The target is an HTH hxlR-type domain-containing protein from Pseudomonadota.

Target sequence: MSKLFDITLREDRVLLDLLGDKWTILVFGSLCDHQGRRRFNAIRRDISGISQKSLIQCLRRLERNGLVKRHVIDTAPLGVEYSFTELGRTLNEPVSSLLAWTAAYGGAVRAAQNAHDERISTFEQRDSRQSA

Starting nanobody (VHH), numbered sequentially along the chain: QVQLQESGGGLVQPGGSLRLSCTASESLSILLEVGWYRQISGKERELVARINIGGGKIDYSDSVKGRFTITRDNTKNTVYLQMNSLKRGDTAVYYCNALKVLVSGEEDIWGQGTQVTVSS

Co-folded model of the target and the binder:
């Protein structure tokens, strides 16, 4: 009984662990923006700050989970391209919706952070004056 | 690629009404904003109305406030513009626009436009 429920809950959690990584979401979003297909170096250019190592790791995870395919392109030098599988395309809407949300509400979140930090700073400043 | 299809334009007398529809090829939830712009002959394209998809905030140009209403139906991936009390000055090509957030920036997506003519 408990092992069955734990296994079922864990399977859902594995997918969330995959999507909870910032780089993985952005790599997936780069593919979404380009009809589900993009060259490795273009993906890297889309994502400011991602290292080649991190991009390779993200793409390997997506491939292992059946969400993308890797293609060797006959160019000189040889190129690499990634594309969505059928399963991968099913994530287009959730990922794009999340990115739209962050664009719409990022300012409100930063305002909340600033208000909280100001409140804490004011309290620390008042404590300092009371000691003096 | 998201595509937008407008419909509902036509010829109407002053004081009349029309409803424009803009249907997206994908869920509205992937878009930041959807709105209507118009181009009056010889002039630049101008905002008419827009709606923020996530928050529901609506903006109208001053020239249409109280006469035009923008609404949406998420189940049909459609945004509507109800145009009441139409004036000859409302004659224009009306374009649907959607703003989509990309990883590397933003993309404006435009429909092909639908003609609205207010004439007696």
């Amino acid at each position: 009984m408990s092992k069955l429920f734990d296994i079922t809950l864990r399977e859902d959690r594995v997918l969330l662990d995959l999507l909870g990584d910032k780089w993985t979401i952005l790599v997936f979003g780069s593919l979404c923006d380009h009809q589900g297909r993009r060259r490795f170096n273009a993906i890297r250019r889309d994502i400011s700050g991602i290292s080649q190592k991190s991009l390779i790791q993200c793409l390997r995870r997506l491939e292992r989970n059946g969400l993308v395919k890797r293609h060797v392109i006959d160019t000189a030098p040889l190129g690499v391209e990634y594309s969505f599988t059928e399963l991968g395309r099913t994530l287009n809407e959730p990922v794009s919706s999340l990115l739209a949300w962050t664009a719409a509400y990022g300012g409100a979140v930063r305002a909340a952070q600033n208000a909280h930090d100001e409140r804490i700073s004011t309290f620390e400043q008042r404590d300092s004056r009371q000691s003096a | 690629q998201v595509q937008l299809q407008e419909s509902g334009g036509g010829l109407v007398q002053p004081g009349g009404s029309l409803r424009l529809s803009c249907t997206a090829s994908e869920s509205l939830s992937i878009l930041l904003e959807v709105g209507w712009y118009r181009q009056i002959s010889g002039k630049e394209r101008e905002l008419v109305a827009r709606i923020n998809i996530g928050g529901g905030k609506i903006d109208y140009s001053d020239s249409v406030k109280g006469r035009f209403t923008i609404t949406r139906d998420n189940t049909k991936n459609t945004v509507y513009l109800q145009m009441n009390s139409l004036k000859r000055g409302d004659t224009a090509v009306y374009y649907c626009n959607a703003l989509k957030v990309l990883v590397s920036g933003e993309e404006d997506i435009w429909g092909q436009g639908t003609q609205v003519t207010v004439s007696s």

All structures and binding effects described here are computed, and none has been measured.

Where phenylalanine is put in place of the binder's Ser29 in CDR1, together with aspartate in place of Gly56 in CDR2, predicted affinity slips. Neither the starting design nor this variant settles into a reliable position on the target, so there are no contacts to explain the decline, and it cannot be assigned to either replacement. The starting design remains the reference, the best design so far, on which each variant is built and against which it is judged.

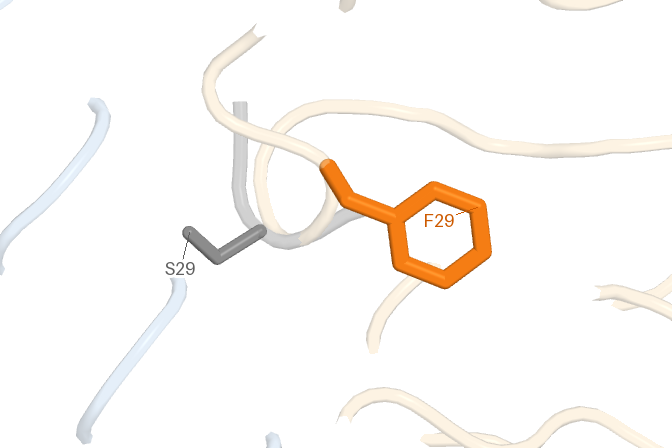
Phenylalanine in place of Ser29, with the old binder laid onto the new pose and no target residue near enough to draw; close-ups show the old side chain in gray, the new one in orange and target residues in blue. These views use one predicted model apiece and draw its polar contacts as dashes; a bond that most other predictions lack is treated as absent in the text.

In comparison to the reference, the binder carrying arginine in place of Glu107 in CDR3 shows a gain in predicted affinity. The complex now has a credible arrangement, in which Arg107 makes a hydrogen bond to the backbone of the target's Asp33. The replacement reverses a charge, and a long, positive hydrogen-bond donor probably suits the surroundings of an aspartate better than another acid does, although the modelled contact is not a salt bridge. Arg107 is carried forward in the new reference.

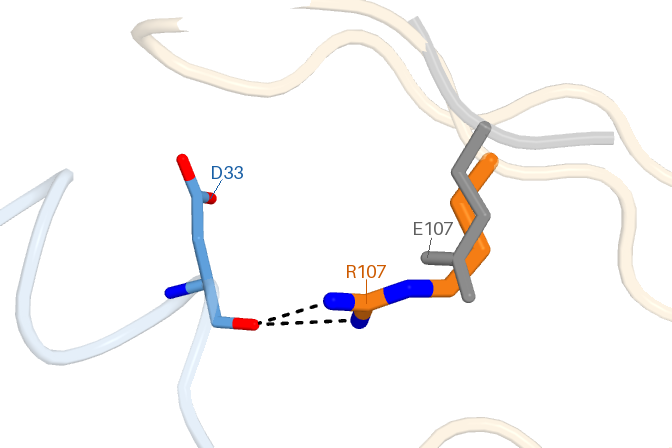
Arginine in place of Glu107, shown with the target's Asp33.

With arginine in place of Leu102, also in CDR3, the predicted direction of binding is downward. The leucine rests against the target's Asp33. The arginine keeps that contact and adds a salt bridge, while the binder's Val101 picks up contacts with the target's Leu99 and Ala100. However, Arg107 loses its hydrogen bond to the Asp33 backbone. The two arginines may compete for the same small area, so that the new charge pair costs an interaction already in place. Leu102 stays.

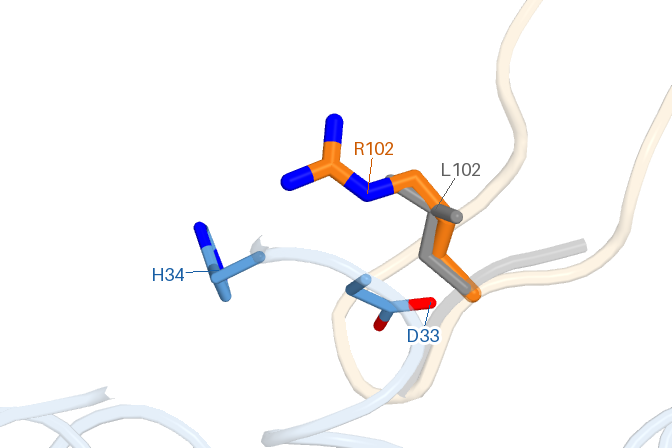
Arginine in place of Leu102, shown with the target's Asp33 and His34.

Modelled binding by the variant with glutamine in place of the binder's Val103 trails that of the reference by a wide margin. This CDR3 valine sits against the target's Gly29, Ser30 and Asp46, and its backbone forms a hydrogen bond with Asp33. With glutamine, the binder can no longer be placed reliably. A short, branched, nonpolar side chain seems to fit closely against these helical residues, whereas a longer one would need more room and partners for its amide. The valine is retained.

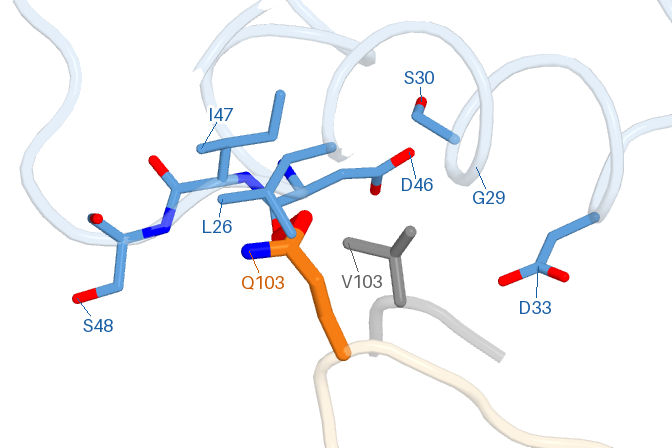
Glutamine in place of Val103, shown with the target's Leu26, Gly29, Ser30, Asp33, Asp46, Ile47 and Ser48.

Where tyrosine goes in place of Gly54 in CDR2, the binder's predicted affinity climbs sharply. Glycine offers only a backbone hydrogen bond to the target's Tyr105. Tyrosine lies across Ala100, Trp101, Ala104 and Tyr105, which form a largely nonpolar face of a target helix. The small alanines leave room for a ring and the aromatic residues provide a broad surface beside it, so burying this patch is the likely source of the gain. The variant, with Tyr54 and Arg107, becomes the reference.

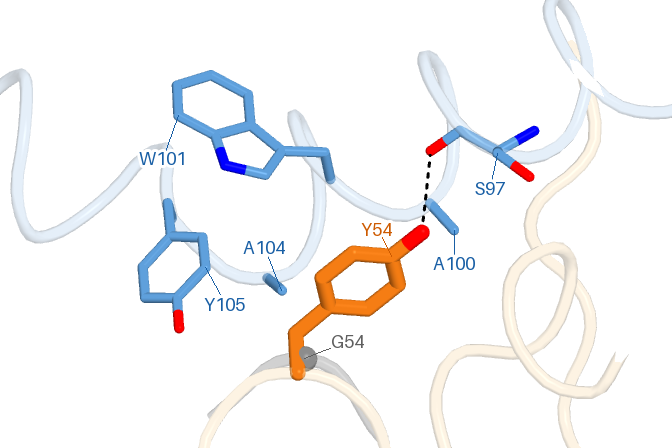
Tyrosine in place of Gly54, shown with the target's Ser97, Ala100, Trp101, Ala104 and Tyr105.

Compared with this reference, the binder carrying arginine in place of Tyr54 shows a loss of predicted affinity. Arginine still reaches the target's Trp101, Ala104 and Tyr105 and makes a hydrogen bond to the backbone of Ser97, but it gives up Ala100. Elsewhere, the binder's Leu32 loses contact with the target's Ala103, and the binder's Val103 with the target's Leu26. A flexible, charged chain appears to cover this patch less well than a ring, and may shift the other loops. Tyr54 is kept.

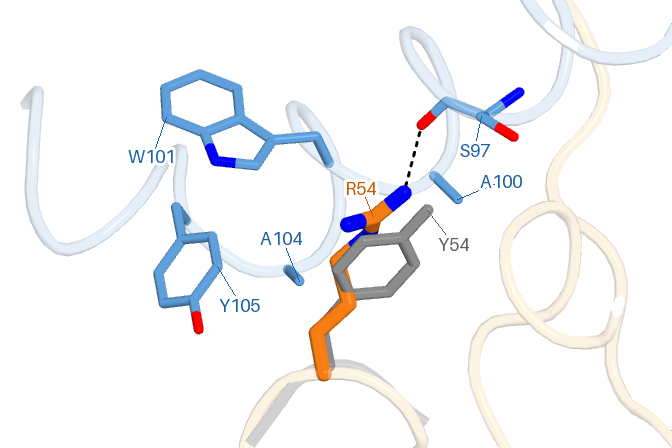
Arginine in place of Tyr54, shown with the target's Ser97, Ala100, Trp101, Ala104 and Tyr105.

Serine in place of the neighboring Gly55 moves predicted binding downward. Glycine and serine both merely graze the target's Tyr105, and the binder's Val101 gains contacts with the target's Leu99 and Ala100. These contacts do not account for the decline. The reference is unchanged.

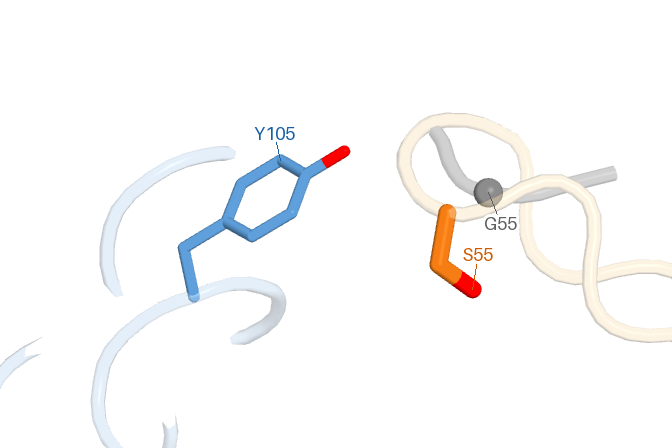
Serine in place of Gly55, shown with the target's Tyr105.

Predicted binding by the variant with aspartate in place of Ser104 in CDR3 falls far behind that of the reference. The serine lies against the target's Asp46, and once it is replaced the complex has no dependable arrangement. Repulsion between two nearby carboxylates is the natural inference, particularly next to the closely fitted Val103 of the binder. Ser104 stays.

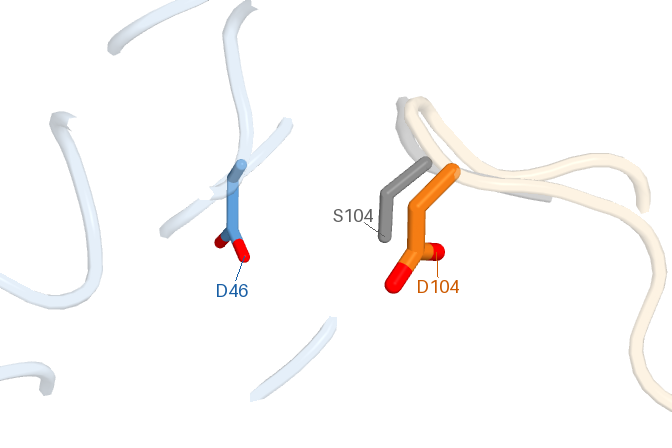
Aspartate in place of Ser104, with the variant laid onto the earlier design's pose and shown with the target's Asp46.

Where glutamate in place of Gly55 in CDR2 is combined with arginine in place of Val101 in CDR3, predicted affinity climbs. Glu55 makes fuller contact with the target's Tyr105 than glycine does, plausibly because its side chain is long enough to lie along the ring. Arg101 rests on the target's Ala103, as the valine did. The binder's Leu32 trades the target's Ala104 for Ala100, and the binder's Ser27 loses a hydrogen bond to the target's Glu93. Because the replacements arrive together, neither can take the credit alone. Both join Tyr54 and Arg107 in the new reference.

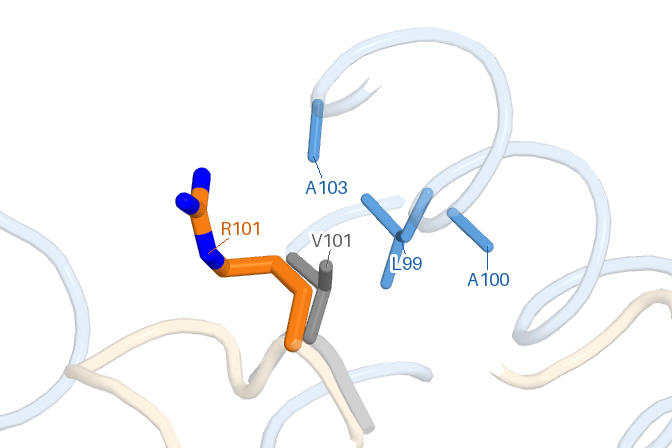
Arginine in place of Val101, shown with the target's Leu99, Ala100 and Ala103.

In comparison to that reference, the binder carrying leucine in place of Arg101 shows a large loss of predicted affinity. The arginine touches the target's Ala103, while the leucine variant has no reliable placement at all. A simple need for positive charge is not established, since valine gave a credible complex in earlier designs with Gly55. Leucine's shape may fit poorly, or arginine may matter more once Glu55 is present, but the contacts do not decide the question. Arg101 is retained.

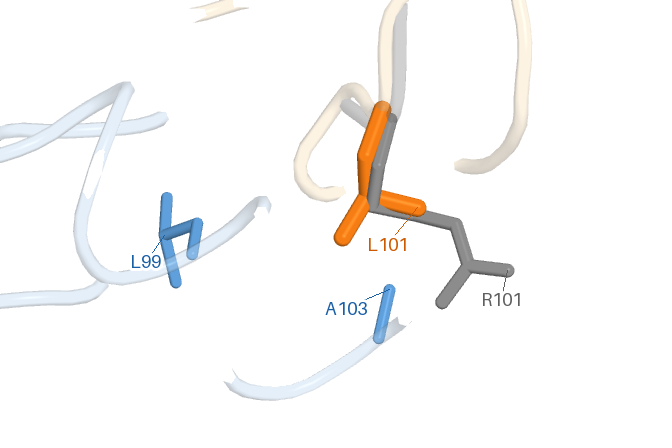
Leucine in place of Arg101, shown with the target's Leu99 and Ala103.

For tyrosine in place of Ser29 in CDR1, the computed direction of binding is downward. The binder's serine forms a hydrogen bond with the target's Ser97, whereas tyrosine loses that bond and only brushes Ser97 and Ala100. The binder's Glu26 also ends up near the target's Glu93, bringing like charges together. This spot seems to suit a small polar residue better than a ring. The earlier variant with phenylalanine here is consistent with that reading, though it carried a second replacement. Ser29 stays.

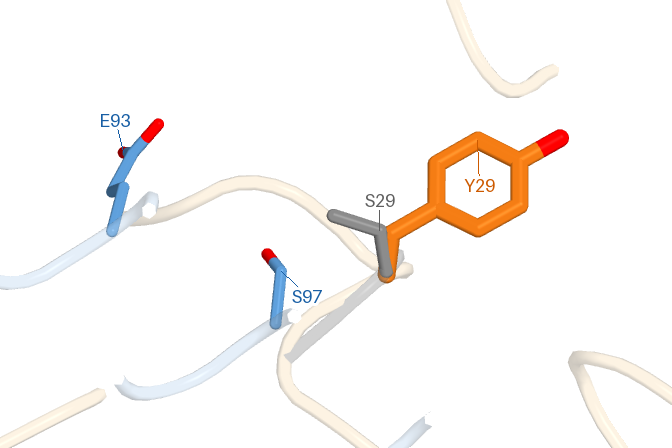
Tyrosine in place of Ser29, shown with the target's Glu93 and Ser97.

Modelled binding by the variant with glycine back in place of Tyr54 trails the reference badly. In the reference, the tyrosine covers the target's Ala100, Trp101, Ala104 and Tyr105, with hydrogen bonds to the Ser97 backbone and, through its own backbone, to Tyr105. Glycine preserves only the bond to Tyr105. The binder's Val103 also loses the target's Leu26, and a regained hydrogen bond from the binder's Ser27 to Glu93 does not compensate. The reversal supports a central role for the ring even with Glu55 and Arg101 present, and Tyr54 is kept.

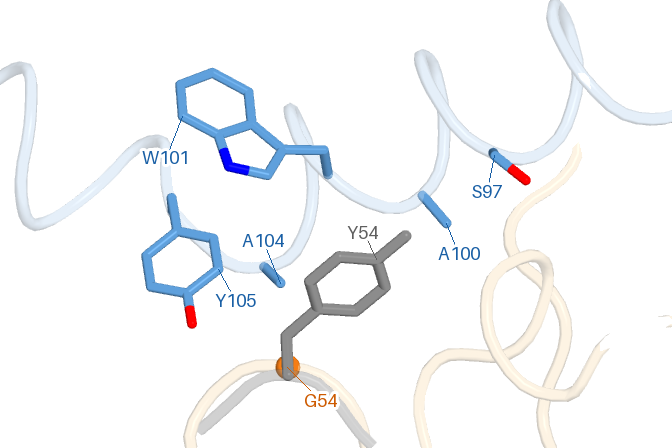
Glycine in place of Tyr54, shown with the target's Ser97, Ala100, Trp101, Ala104 and Tyr105.

Where glycine is put in place of the binder's Leu32 in CDR1, predicted affinity drops steeply. Leucine covers the target's Ala100 and Ala103, while glycine has no lasting contact with the target. The bond from the binder's Ser27 to Glu93 returns, again without rescuing the variant. Leu32 probably works alongside Tyr54 to bury the alanine-rich helix face, and removing its side chain may also loosen the loop. The leucine stays.

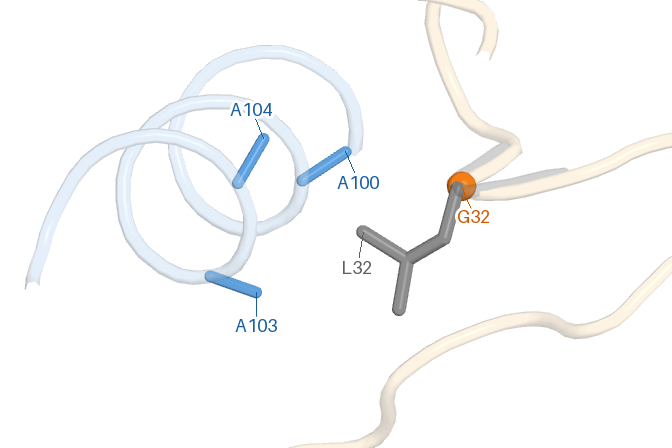
Glycine in place of Leu32, shown with the target's Ala100, Ala103 and Ala104.

Relative to the reference, the binder carrying phenylalanine in place of Lys57 in CDR2 shows essentially no change in predicted affinity. Neither side chain makes sustained contact with the target, which likely explains why so large a change in chemistry has so little effect. The replacement is not carried forward.

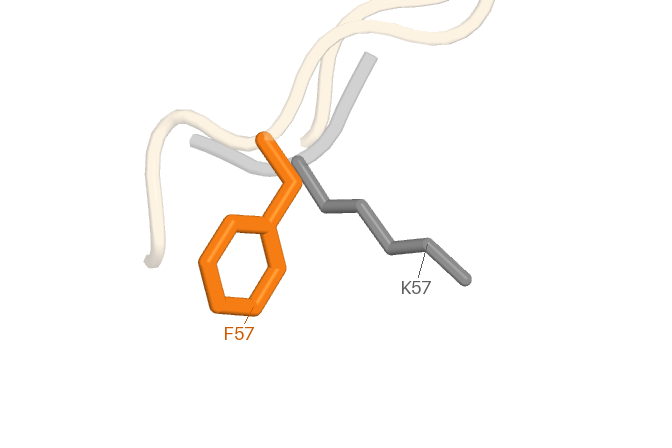
Phenylalanine in place of Lys57, with no target residue near enough to draw.

Glycine in place of the binder's Leu102 sends predicted binding downward. The leucine's contact with the target's Asp33 dwindles to a light touch. The binder's Ser104 also loses the target's Asp46 and Arg107 loses its bond to the Asp33 backbone, although Ser27 regains its bond to Glu93. Since both glycine and arginine at this position disrupt the Arg107 bond, leucine's moderate, uncharged bulk may help hold CDR3 in position. Leu102 is retained.

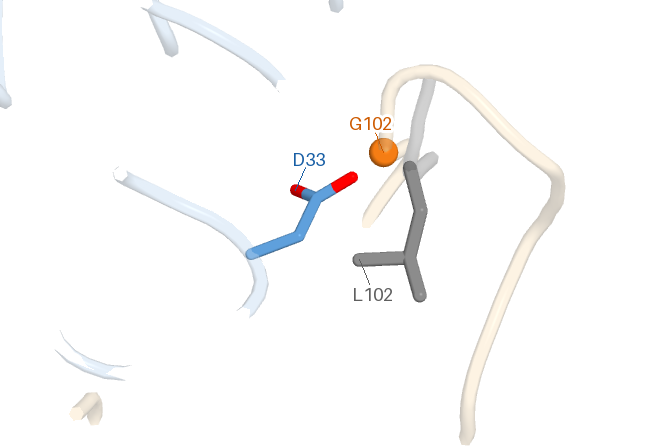
Glycine in place of Leu102, shown with the target's Asp33.

Predicted binding by the variant with threonine in place of Ser104 resembles that of the reference. Threonine lies against the target's Asp46 as serine does. The binder's Val103 loses contact with the target's Leu26 and Ser30, while the binder's Ser27 gains the hydrogen bond to Glu93. Tolerance of a similarly sized neutral residue supports the idea that aspartate's charge is what harms this position. The reference keeps its serine.

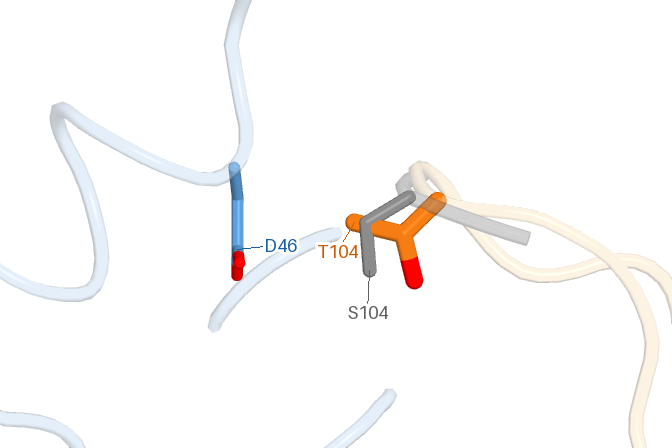
Threonine in place of Ser104, shown with the target's Asp46.

The best design overall carries tyrosine in place of Gly54, glutamate in place of Gly55, arginine in place of Val101 and arginine in place of Glu107. It is predicted to bind far better than the starting design, with moderate confidence in the modelled interface.

Final sequence: QVQLQESGGGLVQPGGSLRLSCTASESLSILLEVGWYRQISGKERELVARINIYEGKIDYSDSVKGRFTITRDNTKNTVYLQMNSLKRGDTAVYYCNALKRLVSGERDIWGQGTQVTVSS

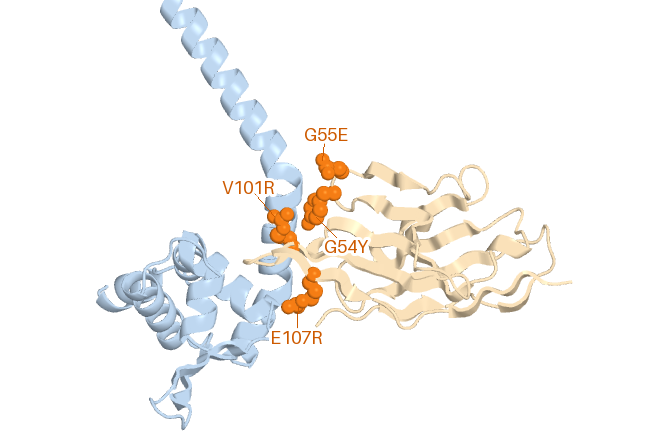
The whole final complex, with the target in pale blue, the binder in pale orange and the side chains that differ from the start as orange spheres.

The predictions favor a binder that holds two areas of this target. One is the helix face running from Asn92 to Tyr105. Its nonpolar part is best covered by a tyrosine at binder position 54, over the target's Ala100, Trp101, Ala104 and Tyr105, and a leucine at 32, over Ala100 and Ala103. Its polar part favors the binder's small Ser29, bonded to the target's Ser97. The binder's Glu55 and Arg101 are favored as a pair, with their separate contributions unresolved. The binder's Glu26, Ser27 and Ile30 also meet this helix, at Asn92, Glu93 and Ser96, but are untested.

The other area surrounds the target's Asp33 and Asp46. Here the predictions favor the compact valine at binder position 103, which in the final complex touches the target's Leu26, Gly29, Ser30, Asp46 and Ile47 and bonds through its backbone to Asp33. They also favor leucine at 102, a small neutral hydroxyl residue at 104, and arginine at 107 to reach the Asp33 backbone.

The predictions argue against an acid at binder position 104 or 107, glutamine at 103, leucine at 101, serine at 55, a bulky ring at 29, and stripping the side chain from 32, 54 or 102. Arginine at 54 or 102 is also disfavored despite the polar contacts it makes, apparently because it disturbs the fit of residues already holding the target.